Q: The target is a DUF473 domain-containing protein from the TACK group of archaea. The sequence shown may be one domain of it.
Target: MRMEEYKIAVVISSGRAVISLLRYLSPLTSERIAMSLPLEGIVVNAGNAIYISLDIEGTLEGVTNQLKAGEVGMNVERKMMIIALRNIKLDFRATRLGIVREGLEVISAAKTGEKARIERI
The binder is a 63-residue minibinder.
Starting binder: MIERLINALIFLLMEYLKAIRRAERAAASGSSSSSSAEEELEALGKQIKILLKKLLQEISESQ

Predicted complex (target, then binder):
Amino acid sequence: MRMEEYKIAVVISSGRAVISLLRYLSPLTSERIAMSLPLEGIVVNAGNAIYISLDIEGTLEGVTNQLKAGEVGMNVERKMMIIALRNIKLDFRATRLGIVREGLEVISAAKTGEKARIERI
Amino acid sequence: MIERLINALIFLLMEYLKAIRRAERAAASGSSSSSSAEEELEALGKQIKILLKKLLQEISESQ
Repeated sequence: MRMEEYKIAVVISSGRAVISLLRYLSPLTSERIAMSLPLEGIVVNAGNAIYISLDIEGTLEGVTNQLKAGEVGMNVERKMMIIALRNIKLDFRATRLGIVREGLEVISAAKTGEKARIERI
Repeated sequence: MIERLINALIFLLMEYLKAIRRAERAAASGSSSSSSAEEELEALGKQIKILLKKLLQEISESQ
């Protein structure tokens, strides 16, 4: 079966968000994330983006140094998933992963140090 | 969990170092953005302290 995207949920204390991992952006990393779920991560709320520290090996692919609001990327070196709350410019290269489909407002309320559970839908 | 906290702390420490450089450049130029740079440093420092406390708790509980 060929998959064009993987839908995942990010579950935090304030609720649940839905993200589509898009294979055409990051075929290796999207698949590795999807096949490793469920995972637990640690939230960092940077104001303009939510970062989630995950125990996942990513691959630098689909490279960007910027994300628009609602876009999802990954800092591969630091193993941090990035959920942009605003249009942001990064001072590092990131792998593009996908987009938030639902619950961007929920994600924006996540607190630094909070656990995030990531599940496949 | 300890490993994920360590990685998040390393990320924040790298961001803190970059913010220090931004604050130094703003102060050297005498620009109005120097107060914004100091606010960024304070916010990052607070988050570093939160994660460090949580890491120390996790280490203590793993004994």
How does the starting design sit on the target?

A: As two helices joined by a serine-rich linker. From helix 1, the binder's L5 and L12 lie against the target strand carrying I42 and V44, R4 reaches E40, S53 and L54, I10 and F11 cover R78, with F11 also on Y51 and M80, and K18 pairs with D91. Two acids sit near target acids: E3 by D55 and E15 by D91. On helix 2, Q47, I50 and L51 gather around T112, and K54 rests on G113. All of this, structures and outcomes alike, is computed by a structure prediction model; no experiment has checked it.

Q: Start with L51, on helix 2 against T112. Is binding to the target enhanced by the L51F variant?

A: No, it's sharply diminished, by prediction. L51 makes a greasy contact with T112. With F51 the model finds no pose it trusts, so no replacement contact can be read. Perhaps the larger ring doesn't fit where leucine did. The starting design remains the running best.

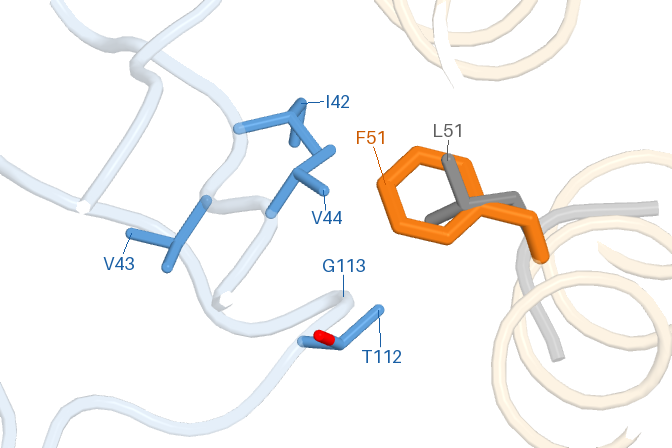
L51F on helix 2, old side chain gray and new one orange, with target residues such as V44 and T112 in blue. Each close-up shows one of several predicted models, with close polar atoms joined by dashes; a bond that most other predictions lack is treated as absent in the text.

Q: Next, a pair on helix 1: L12D, at the residue facing V44, and E15V, near D91. Is binding lost with the two together?

A: Yes, predicted binding declines steeply, and again no reliable pose emerges. L12 rests on V44, and a charged aspartate is a poor match for that greasy valine. E15V removes a negative charge near D91, but the round can't separate the two effects. The running best is unchanged.

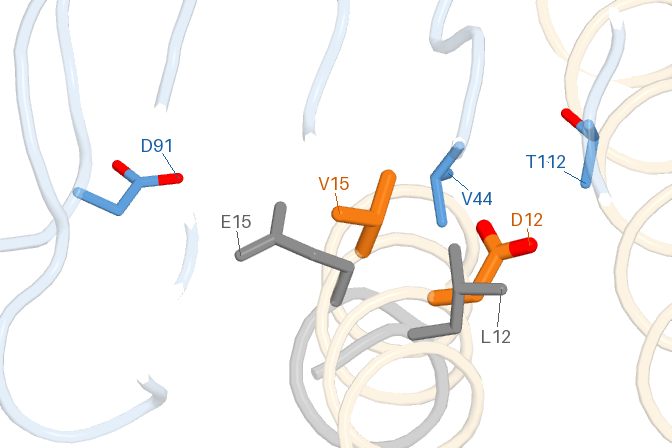
L12D and E15V on helix 1, near V44 and D91 of the target.

Q: Suppose E3Y were introduced near the start of helix 1, where E3 faces D55. What would happen to binding?

A: It would probably weaken, the model says. E3 sits close to D55, two negative charges together, yet removing one doesn't help. Y3 finds no steady partner on the target. R4 next door gains a salt bridge with E40, which evidently isn't enough. The contacts don't explain the loss, and the starting design stays the running best.

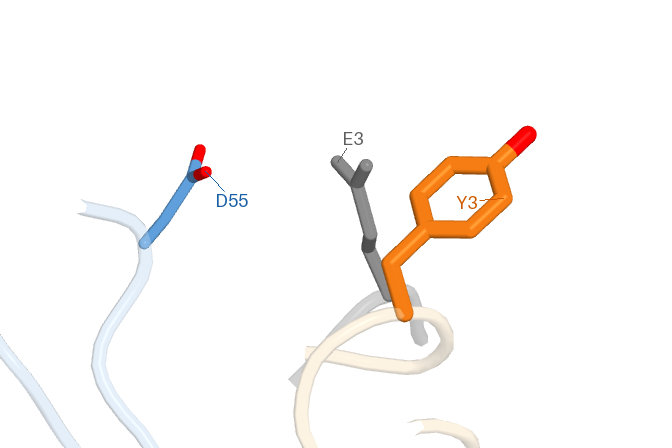
E3Y on helix 1, with the target's D55.

Q: What's the verdict on N7F, further along helix 1, where N7 only brushes S53, R78 and K79?

A: Favourable: predicted binding improves by a large margin. F7 itself still only grazes S53, so its own contacts don't account for the gain. The changes are mostly nearby: M1 now touches G41, and R4 lies on I42 and bonds to S53, while giving up its bond to the backbone of E40. K54 loses G113. One possible reason is that a polar amide was poorly satisfied here. F7 is carried forward in the new running best.

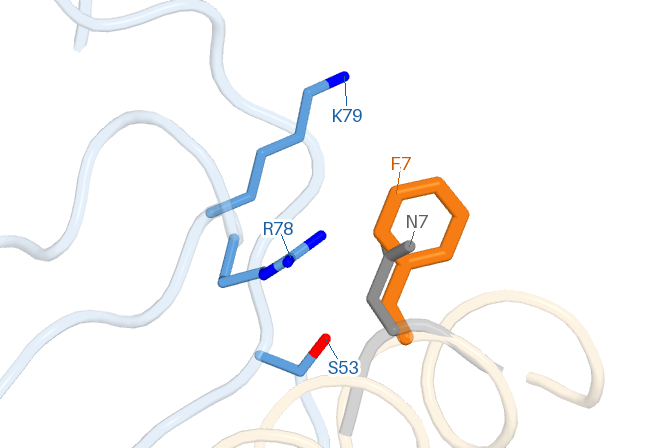
N7F on helix 1, with S53, R78 and K79 of the target.

Q: Should I10M with E15R be considered a gain-of-binding variant? I10 covers R78, and E15 sits near D91 and now also against F92.

A: No, it loses binding heavily in the prediction. M10 hardly meets R78, where I10 had rested firmly. R15 hydrogen-bonds to Y51 but gives up F92, and despite its positive charge it forms no salt bridge with D91. M1 also leaves E40. The substitutions came together, so neither can be blamed alone. F7 remains the only change in the running best.

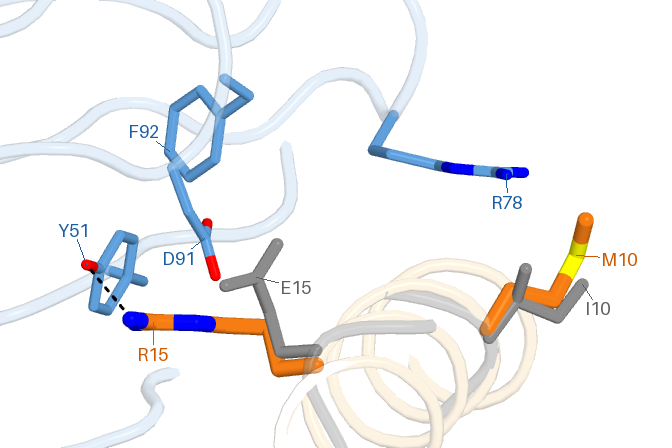
I10M and E15R on helix 1, near Y51, R78, D91 and F92 of the target.

Q: R4 reaches I42, S53, L54 and D55 from helix 1. Is binding to the target enhanced by the R4H variant?

A: No, it's predicted to diminish. H4 keeps I42 and a hydrogen bond to S53, but loses L54 and D55, the side-chain bond to the backbone of L54, and the bond from its own backbone to S53. Histidine is shorter than arginine, which probably explains the reduced reach. K54 regains G113 without making up the difference. R4 stays.

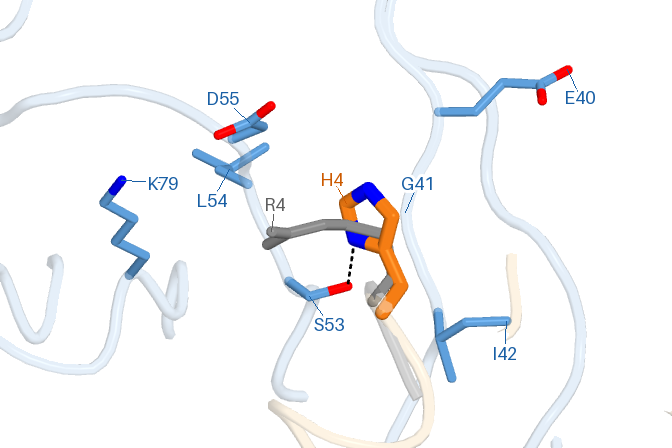
R4H on helix 1, among target residues including I42, S53, L54 and D55.

Q: Back to helix 2, with a branched side chain of the same size. Is binding lost with L51I?

A: Yes, predicted binding declines, though less drastically than with phenylalanine there. I51 still touches T112, so the direct contact survives. Elsewhere, E15 leaves F92 and K18 drops its bond to the backbone of D91, while R4 pairs with D55 and F7 meets K79. Isoleucine is just as greasy, so the difference may be one of shape. The running best keeps L51.

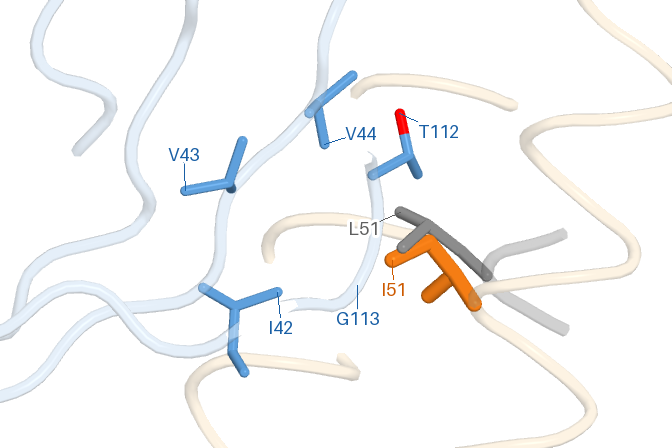
L51I on helix 2, with target residues including V44 and T112.

Q: Suppose E15F were introduced into the binder, replacing the acid near D91 and F92 with an aromatic ring. What would happen to its binding?

A: It would likely weaken a great deal. F15 turns to Y51 and no longer touches F92. K18 loses its bond to the backbone of D91, and I50 comes away from T112. New contacts from M14 to R78, Q47 to the backbone of N45 and K54 to G113 don't compensate. The ring's bulk may be what disturbs the neighbours. E15 is retained.

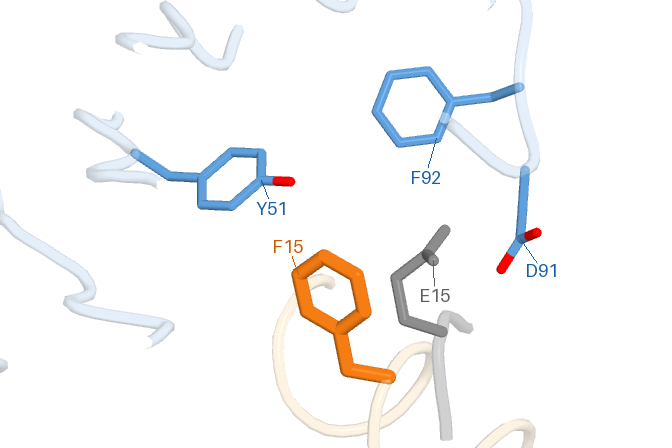
E15F on helix 1, with Y51, D91 and F92 of the target.

Q: F11 sits mid-helix against Y51, R78, M80 and F92. What's the verdict on F11V?

A: Unfavourable, with far weaker predicted binding. The model has no trustworthy pose for V11, so its contacts can't be listed. Valine is much smaller and has no ring, so it probably can't cover the four target residues that F11 spans. The running best stands.

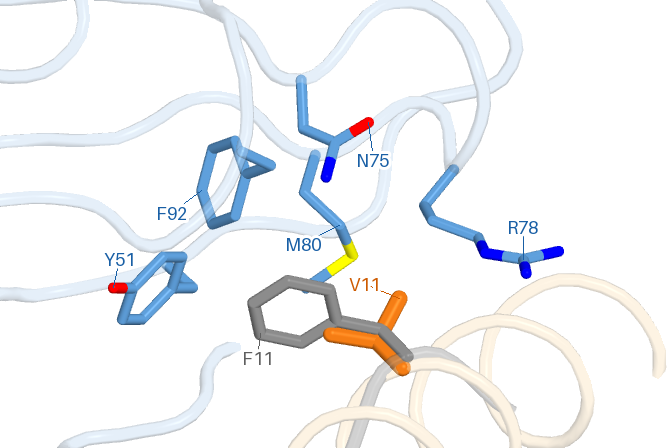
F11V on helix 1, laid onto the earlier design's pose, with Y51, R78, M80 and F92 among the target residues.

Q: Q47, on helix 2, both touches T112 and hydrogen-bonds to it. Should Q47F be considered a gain-of-binding variant?

A: No, it loses binding badly, according to the model. F47 still lies against T112, but its side chain can't hydrogen-bond, so that link goes. M1 also leaves E40, and both F11 and E15 come off F92. Losing polarity beside T112 is a plausible cause. Q47 remains.

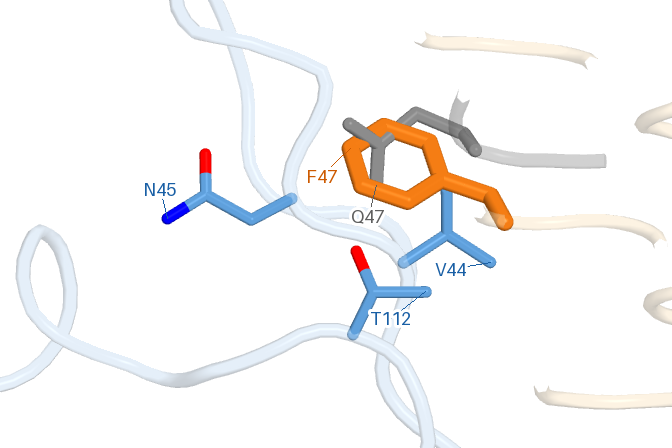
Q47F on helix 2, with V44, N45 and T112 of the target.

Q: Its neighbour I50 meets the same threonine. Is binding to the target enhanced by the I50Q variant?

A: No, it's expected to be much diminished. Q50 only skims T112, where I50 sat snugly. Q47 gains a bond to the backbone of N45, but F11 and E15 leave F92, and K18 loses the backbone of D91. Swapping a greasy side chain for a polar one probably costs the contact. I50 stays in the running best.

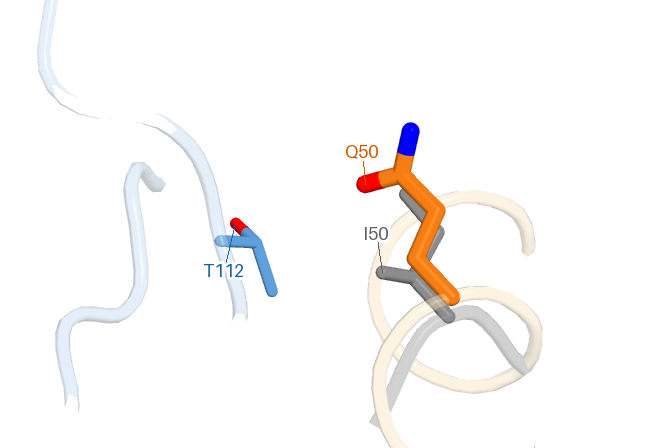
I50Q on helix 2, with the target's T112.

Q: A small polar residue on helix 1 now, in place of the acid by D91. Is binding lost with E15T?

A: Yes, predicted binding declines. T15 makes no lasting contact with the target, whereas E15 rests on F92. Relieving the clash of charge with D91 evidently doesn't pay for that. Threonine is shorter, which may be why F92 is out of reach. E15 is kept.

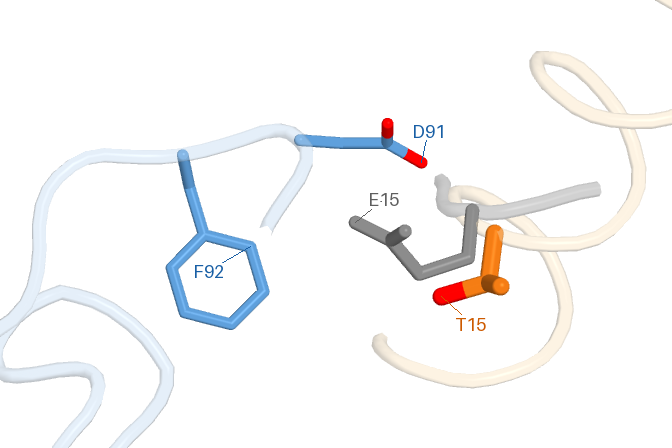
E15T on helix 1, with D91 and F92 of the target.

Q: Suppose F7T were introduced, putting a small side chain where the running best has a ring. What would happen to binding?

A: Probably little change at all. T7 sits against S53, which F7 merely grazes. R4 rearranges: it gains G41 and a salt bridge with D55, but loses L54 and its bond to S53. Q47 also bonds to the backbone of N45. Gains and losses may roughly cancel, and an aromatic ring doesn't seem essential here. With no clear advantage, T7 isn't adopted.

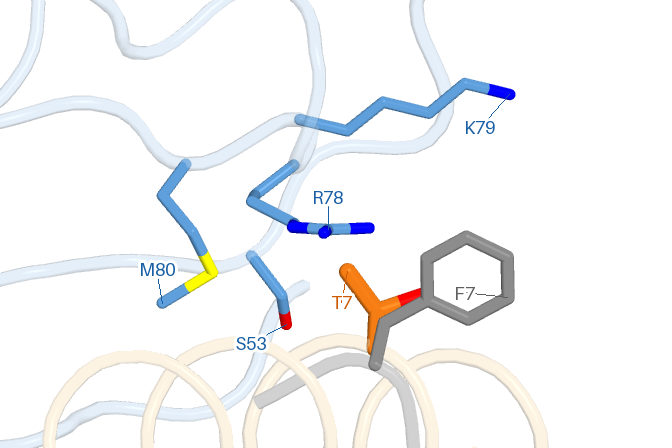
F7T on helix 1, with S53, R78, K79 and M80 of the target.

Q: L5 lies on I42 from helix 1. What's the verdict on L5T?

A: Neutral. Predicted binding is about unchanged. T5 has only a faint contact with I42, as might be expected of a smaller, more polar side chain. Meanwhile K54 settles on G113 and bonds to its backbone, which may offset the loss. The running best keeps L5.

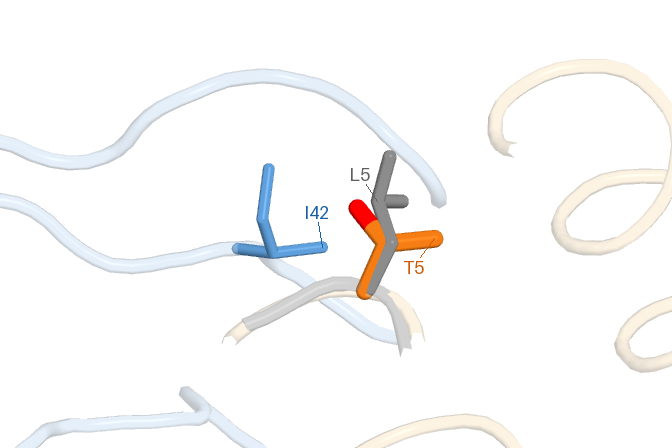
L5T on helix 1, with the target's I42.

Q: Should R22Y with I50R be considered a gain-of-binding variant? R22 pairs with D91 from helix 1, and I50 meets T112 from helix 2.

A: No, binding is predicted to drop sharply. Y22 has no charge to pair with D91 and finds no steady contact. R50 still lies on T112. F11 and E15 leave F92, and K18 loses the backbone of D91. The lost salt bridge is a likely contributor, but the pair can't be untangled. Neither substitution is kept.

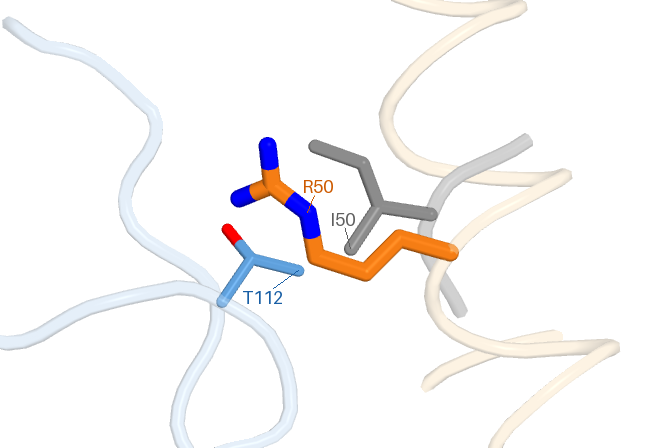
I50R on helix 2, with the target's T112.

Q: Next, F7N, restoring the starting residue on helix 1, with S60K near the end of helix 2. Is binding to the target enhanced by this variant?

A: No, it's strongly diminished in the prediction. N7 again brushes S53, R78 and K79. R4 returns to the backbone of E40, giving up I42 and its bond to S53, and M1 leaves G41. K54 recovers G113. Position 60 has no steady target contact before or after. The drop fits the earlier round, where asparagine alone trailed phenylalanine, but any effect of K60 is unknown. F7 and S60 stay.

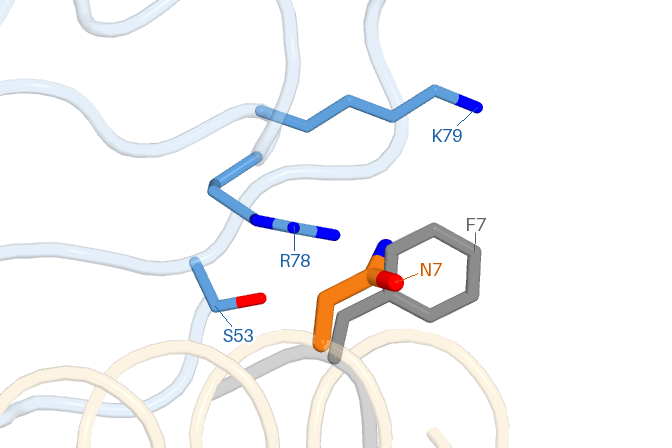
F7N on helix 1, with S53, R78 and K79 of the target.

Q: Is binding lost with M14E plus Q47N? M14 hardly touches R78, and Q47 works at T112.

A: No, it's gained: the model predicts a plain improvement. E14 forms a salt bridge with R78, opposite charges meeting where methionine did little. N47 keeps T112, both the contact and the hydrogen bond, and adds V44 and a bond to the backbone of N45. R4 also pairs with D55, F7 meets K79 and A8 meets M80. Credit can't be divided between the two. Both join F7 in the new running best.

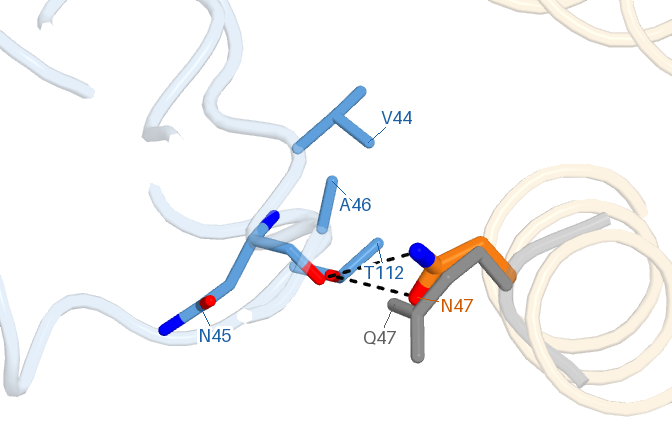
Q47N on helix 2, with V44, N45, A46 and T112 of the target.

Q: Suppose E3R were introduced, reversing the charge near D55. What would happen to binding?

A: Probably little change at all. R3 finds no steady contact and forms no salt bridge with D55, despite the opposite charge. That may be why removing the like charge brings no benefit. E3 stays, and the running best is unchanged.

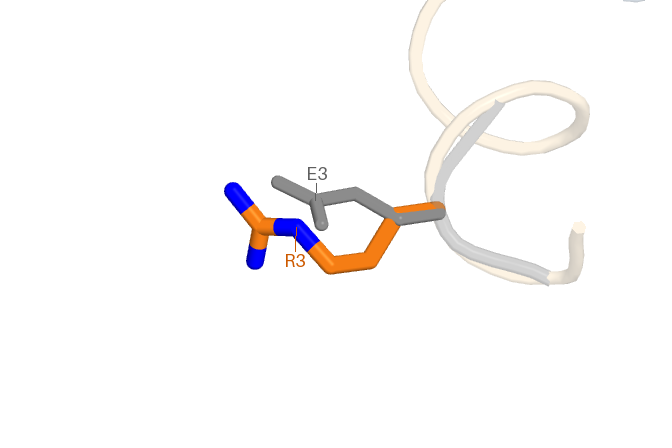
E3R on helix 1, with no target residue close enough to be drawn.

Q: Which design is the overall best, then?

A: The one carrying N7F, M14E and Q47N, predicted to bind far better than the start.
Final binder: MIERLIFALIFLLEEYLKAIRRAERAAASGSSSSSSAEEELEALGKNIKILLKKLLQEISESQ

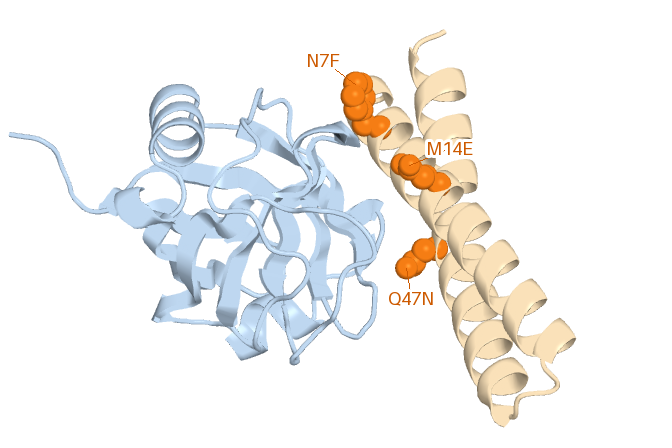
The whole final complex, target pale blue and binder pale orange, with the side chains that differ from the start as orange spheres.

Q: What does this target want from a binder?

A: The predictions favor greasy side chains at the core: F11 across Y51, R78, M80 and F92, and I50 and L51 at T112. Both replacements tried at L51 do worse, so size and shape seem to matter there. L12 on V44 and I10 on R78 look similar, but were only changed alongside other residues. L5 is more tolerant.

Around that core, charge and polarity matter. R4 does better than histidine, reaching S53, L54 and D55. K18 and R22 pair with D91, though R22 was tested only in a pair. E14 opposite R78 and N47 by T112 and N45 look helpful, but arrived together. Phenylalanine at 47 is best avoided.

Position 7 takes phenylalanine or threonine about equally, and asparagine poorly. A like charge isn't automatically a fault: every replacement of E15 came out worse, two of them in pairs, and neither change at E3 helped. Above all, avoid trading the greasy contacts at T112 for polar ones, or shrinking F11.